A glutamate on one of the target's helices lay at the centre of the site, where a tyrosine and two arginines of the starting nanobody converged on it. The target was a winged helix DNA-binding protein from Bacillota. All structures and outcomes described here were computed: each verdict came from a predicted interface, and none from an assay.

Target sequence: MNELNEQILDAWIQLTTAINNERIVSEMPLNEALICRMLYHNKERNITATDLCGWTKMQKSQMNRTLISMEQKGWIHRQRSEKDKRQIFIVLNEDKMILYREQHEHILSIVNKLVDRIGEENANQALKLFNLIAQIAGEEIV

Starting nanobody, numbered sequentially along the chain: DVQLQASGGGSVQAGGSLRLSCVASQNIDRFSVFGWYRQVPGSQRERVALIGKKGTAAAGSVEGRFTISRDNAKNSIYLQMNNLKPEDSAVYYCRALHDDEYWGQGTQVTVSS

That glutamate, E102, formed a hydrogen bond with the binder's framework Y37 and salt bridges with framework R47 and CDR3 R95. On one side, the target's I98 and L99 offered a hydrophobic patch to CDR2. On the other, its polar E105, H106, S109 and N112 faced CDR3.

For the first candidate, D to G at position 99 and D to N at position 100 in CDR3, the model indicated improved binding. The binder's D99 had only grazed the target, whereas the G99 backbone hydrogen-bonded to the target's E105 and N112. Position 100 lost its own bond to N112. Shedding negative charge near E105 may have let the loop settle closer, and the pair became the current lead.

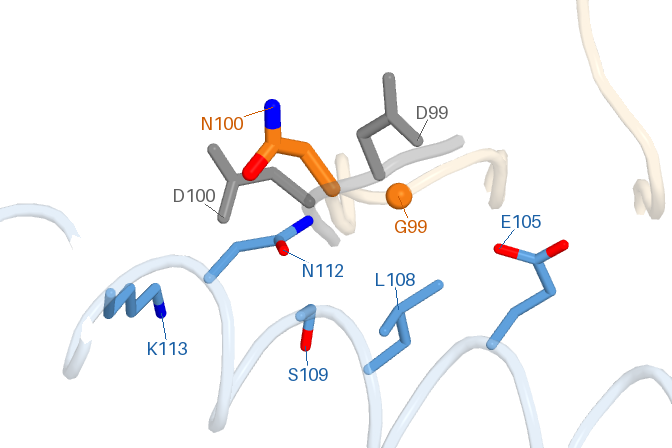
D to G at 99 and D to N at 100 near target E105, S109 and N112, with old side chains gray, new ones orange and target residues blue. These views use one predicted model apiece and draw its polar contacts as dashes; only those that persist from model to model count as bonds in the text.

With L to N at position 50, I to L at position 51 and L to F at position 97, the complex was predicted to be far more loosely bound. The model could not place this candidate reliably. In the lead, the binder's L50 had rested against target I98, L99 and E102, and its L97 against E102 and E105, so two packing residues had been altered at once.

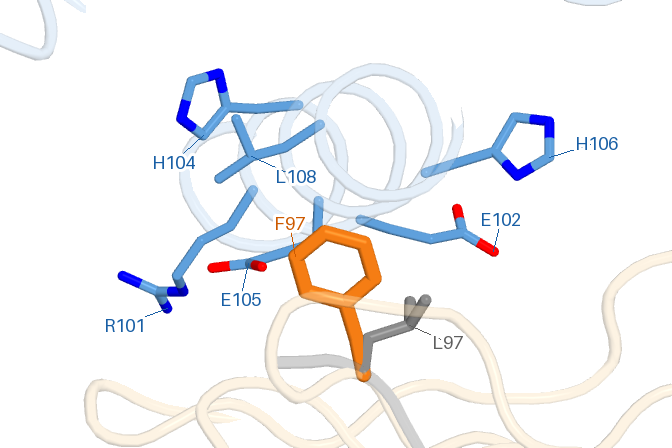
L to F at 97, overlaid on the earlier pose, near target E102, E105 and H106.

In the candidate carrying V to W at position 33, I to Y at position 51 and A to I at position 57, the modelled interaction was greatly weakened. No dependable pose emerged. All three side chains grew, and tryptophan may have been too large for the space that CDR1's V33 filled against the target's R101 and E102.

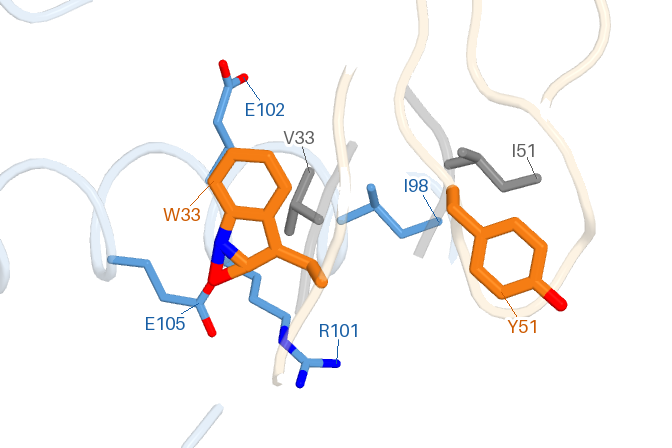
V to W at 33 and I to Y at 51, with target I98, R101 and E102.

S to I at position 32, G to S at position 52 and G to A at position 55 were evaluated together, and the prediction was neutral. The binder's I32 still lay against target E105 but lacked serine's hydrogen bond. S52 gained packing on target I98, which A55 only brushed. Loss and gain may have cancelled, and the lead was retained.

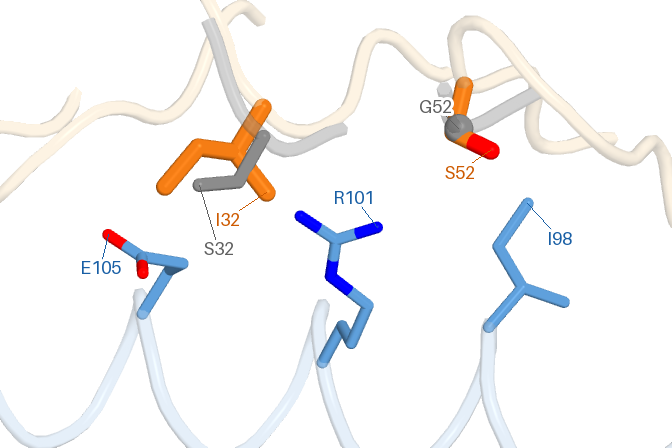
S to I at 32 and G to S at 52, with target I98, R101 and E105.

The candidate with I to K at position 51, G to W at position 55 and A to I at position 57 was predicted to bind much worse. Its placement was uncertain. All three CDR2 residues had lain at the fringe of the target's I98, and added charge or bulk could have disturbed the loop itself.

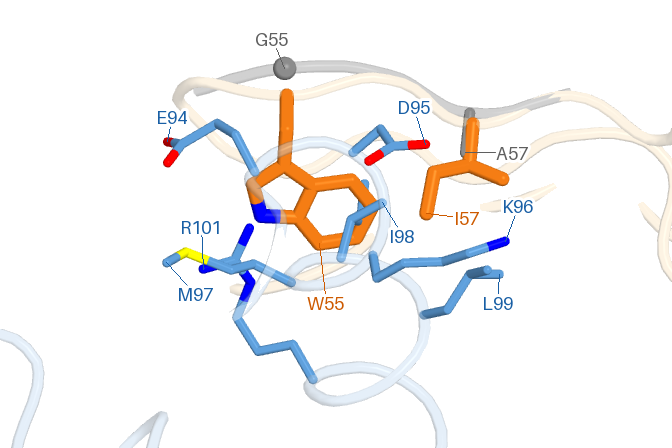
G to W at 55 and A to I at 57, overlaid on the earlier pose, near target D95 and I98.

V to D at position 33, G to Y at position 55 and L to H at position 97 seemed to diminish predicted affinity sharply. Although no trustworthy pose was obtained, the lead suggested a cause: the binder's V33 and L97 both touched target E102, and an aspartate there would probably be repelled.

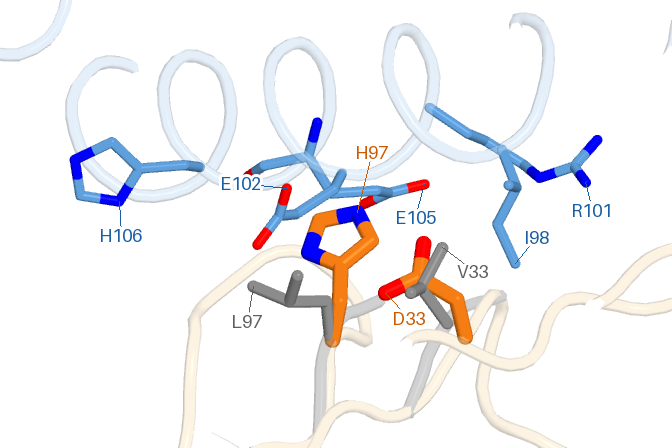
V to D at 33 and L to H at 97, overlaid on the earlier pose, near target R101, E102 and E105.

For G to E at position 52, L to I at position 97 and G to I at position 99, the model indicated impaired binding. The binder's E52 packed against target I98, but its I97 kept only E105 and lost E102. Its I99 no longer made the backbone bonds to target E105 and N112, perhaps because a branched side chain held the loop away.

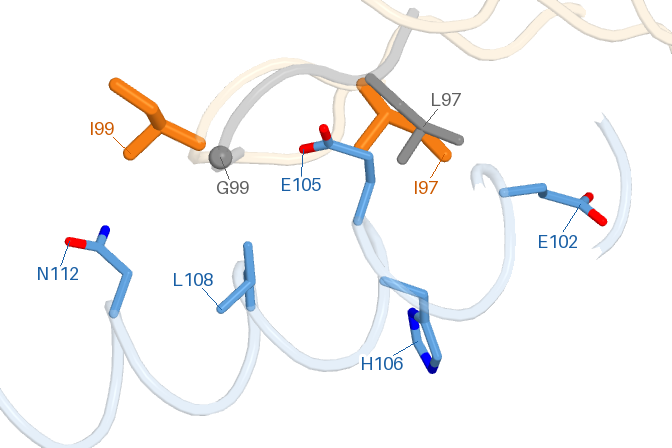
L to I at 97 and G to I at 99, with target E102, E105 and N112.

With T to R at position 56, R to Y at position 95 and N to Q at position 100, the modelled complex appeared far more loosely bound, and its arrangement was unresolved. The binder's T56 and N100 had been peripheral. The likeliest cause was the loss of R95, since tyrosine could not reproduce its salt bridge to target E102 and might also miss its hydrogen bond to H106.

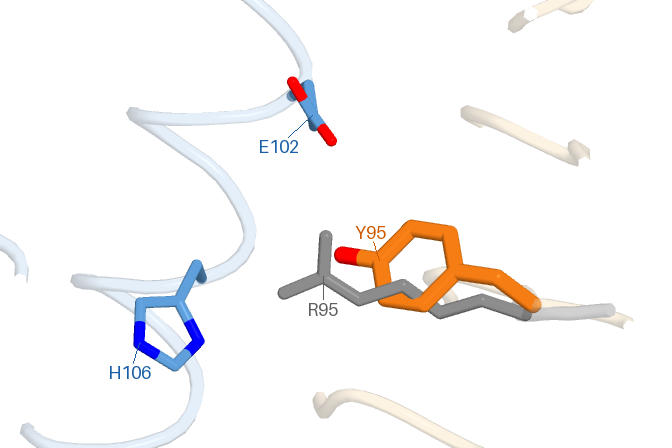
R to Y at 95, overlaid on the earlier pose, near target E102 and H106.

In the candidate combining L to Y at position 50, G to Y at position 52 and N to T at position 100, the predicted interaction was severely weakened. No convincing pose was found. Two aromatic rings may have crowded the target's I98, which leucine had covered and glycine had merely skirted.

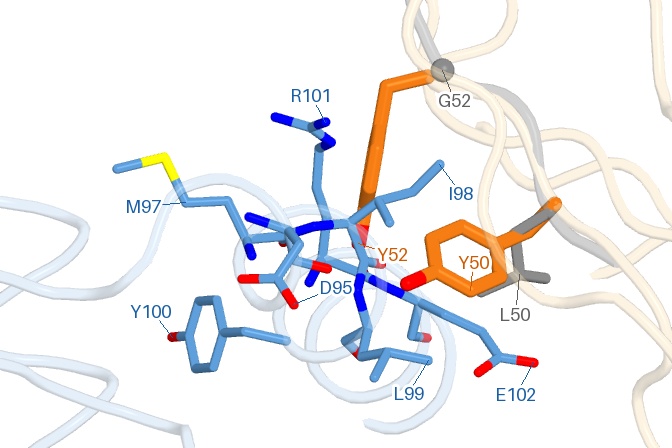
L to Y at 50 and G to Y at 52, overlaid on the earlier pose, near target I98, L99 and E102.

S to H at position 32, V to W at position 33 and E to N at position 101 were assessed together, and the prediction was strongly unfavorable. Docking was unreliable. The replacements put at risk hydrogen bonds from the binder's S32 to target E105 and from its E101 to target H106, and again placed tryptophan in the valine's space.

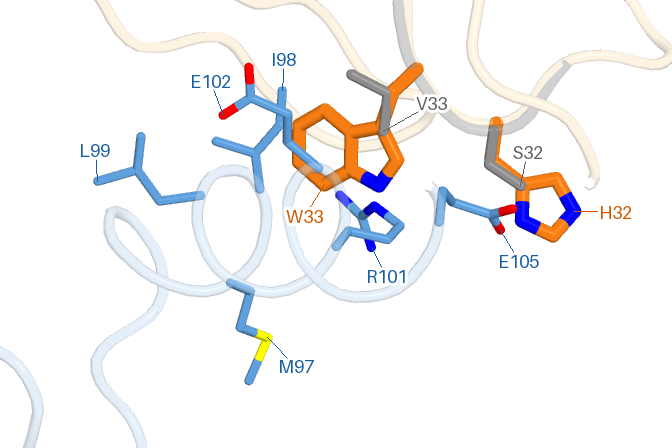
S to H at 32 and V to W at 33, overlaid on the earlier pose, near target R101, E102 and E105.

The candidate with G to Y at position 52 and T to H at position 56 was expected to bind much worse. It had no credible pose. Both original residues had only brushed the target's I98, so lost contacts explained little, although CDR2 may have lacked room for the rings.

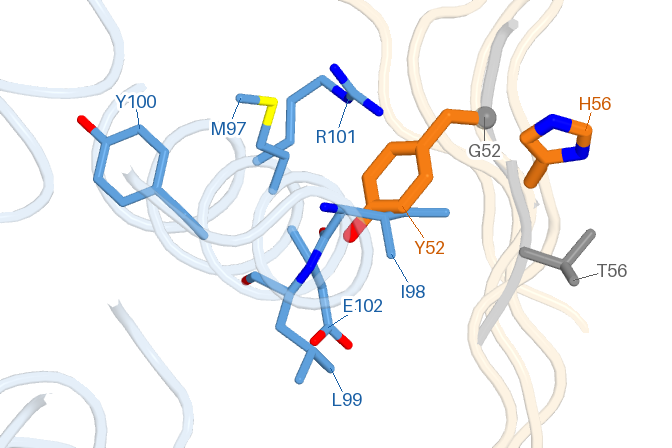
G to Y at 52 and T to H at 56, overlaid on the earlier pose, near target I98 and R101.

L to Q at position 50, G to S at position 55 and A to V at position 57 seemed to reduce modelled affinity greatly, leaving the pose in doubt. Like asparagine and tyrosine before it, glutamine was plausibly a poor substitute for leucine against the target's I98 and L99, though none was tried alone.

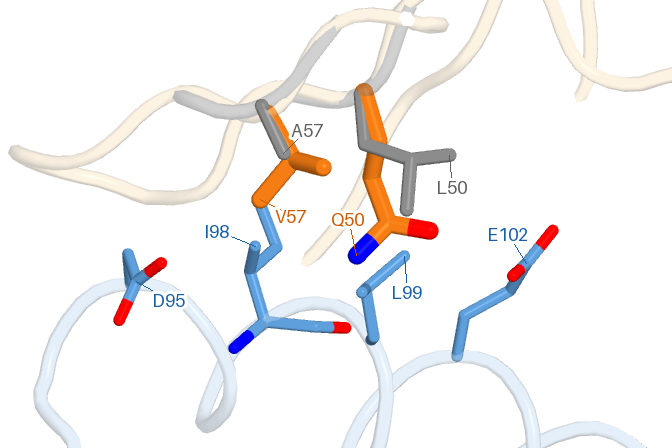
L to Q at 50 and A to V at 57, overlaid on the earlier pose, near target I98, L99 and E102.

For T to S at position 56, A to G at position 57 and N to S at position 100, the model indicated essentially unaltered binding. The smaller residues remained marginal, the first two beside target I98 and the third beside S109 and N112. The binder's V33 gained packing on I98, but the lead stood.

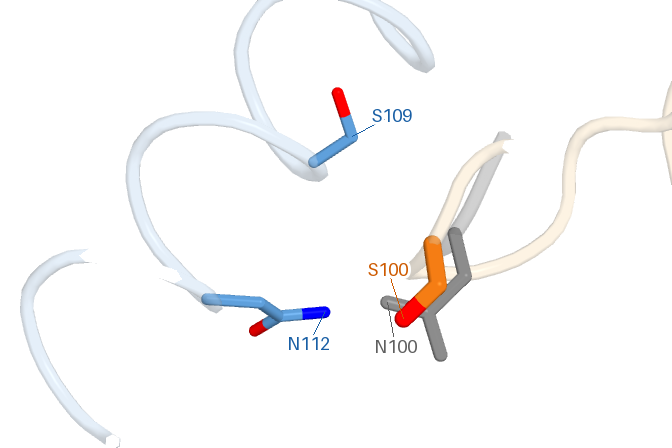
N to S at 100, with target S109 and N112.

With S to Y at position 32, K to D at position 54 and H to N at position 98, the complex was predicted to be more tightly bound. The binder's Y32 gave up the hydrogen bond to target E105 but lay against both R101 and E105, whose long side chains can support a ring. D54 made no steady contact, though it removed a positive charge near target R101, and N98 stayed marginal. The binder's G99 gained a backbone bond to the backbone of target S109. All three replacements entered the current lead.

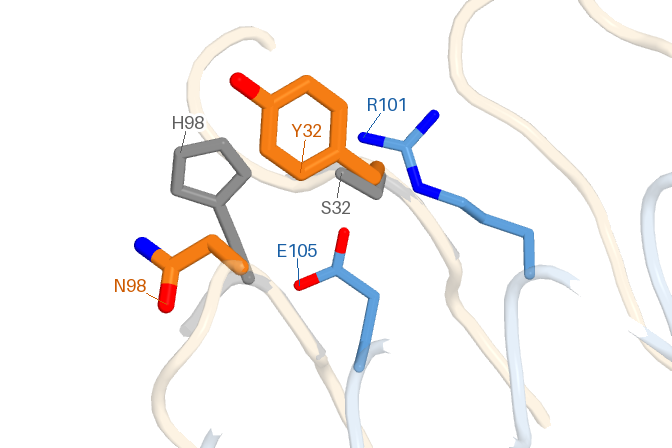
S to Y at 32 and H to N at 98, with target R101 and E105.

In the candidate bearing K to D at position 53, T to I at position 56 and A to Y at position 58, the modelled interaction was strengthened. The effect appeared indirect, as the binder's D53 and Y58 held no steady contacts and I56 only grazed target I98. Its D54, however, now packed against and hydrogen-bonded to target Y40 and formed a salt bridge with K43, suggesting that CDR2 had shifted. This candidate became the current lead.

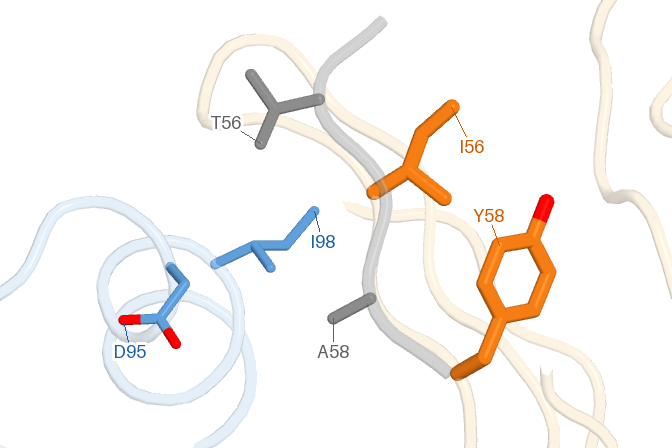
T to I at 56 and A to Y at 58, with target D95 and I98.

G to R at position 52 and N to D at position 98 were evaluated as a pair, and the prediction was strongly unfavorable. The pose could not be established. Arginine may have crowded the target's I98, while aspartate brought a negative charge near its E105.

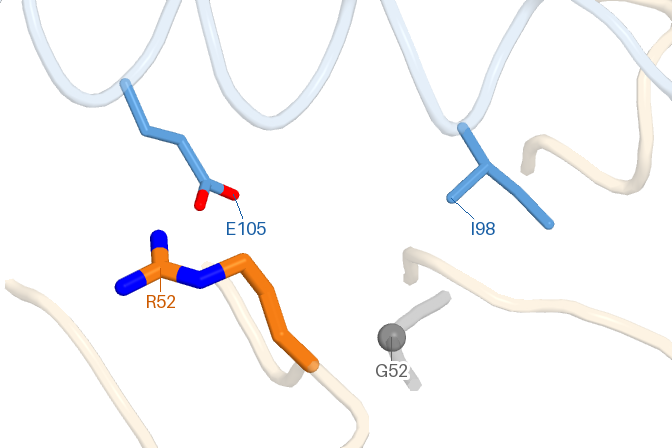
G to R at 52, with target I98 and E105.

The best design therefore combined G99 and N100, then Y32, D54 and N98, then D53, I56 and Y58. It had a confidently modelled interface and was predicted to bind far better than the starting nanobody.

Final sequence: DVQLQASGGGSVQAGGSLRLSCVASQNIDRFYVFGWYRQVPGSQRERVALIGDDGIAYAGSVEGRFTISRDNAKNSIYLQMNNLKPEDSAVYYCRALNGNEYWGQGTQVTVSS

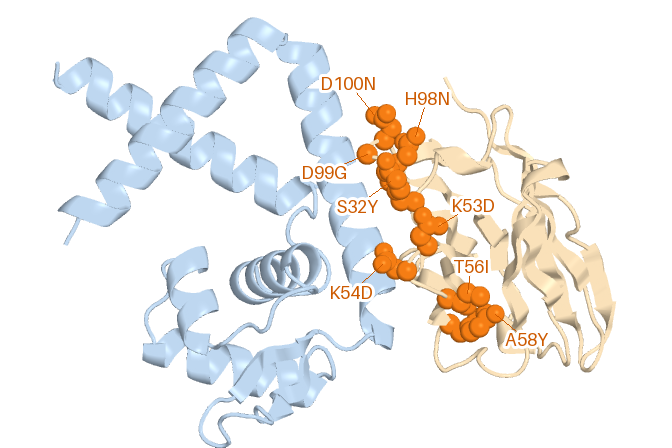
The final complex, with the target pale blue, the binder pale orange and side chains that differ from the start as orange spheres.

Because replacements were always made in groups, individual preferences remained inferences. The predictions favored keeping the binder's Y37, R47 and R95 around target E102, with compact hydrophobic V33 and L97 alongside and L50 over the target's I98 and L99. Around this core they favored tyrosine at binder position 32 against target R101 and E105, and aspartate at 54, which finally reached target Y40, K43 and R101. In CDR3 they favored glycine at 99, bonding through its backbone to target E105, S109 and N112, and glutamate at 101, bonding to H106 and S109. They disfavored candidates that lost R95, altered V33, L50 or L97, or placed large or branched side chains at binder positions 52, 55 and 57.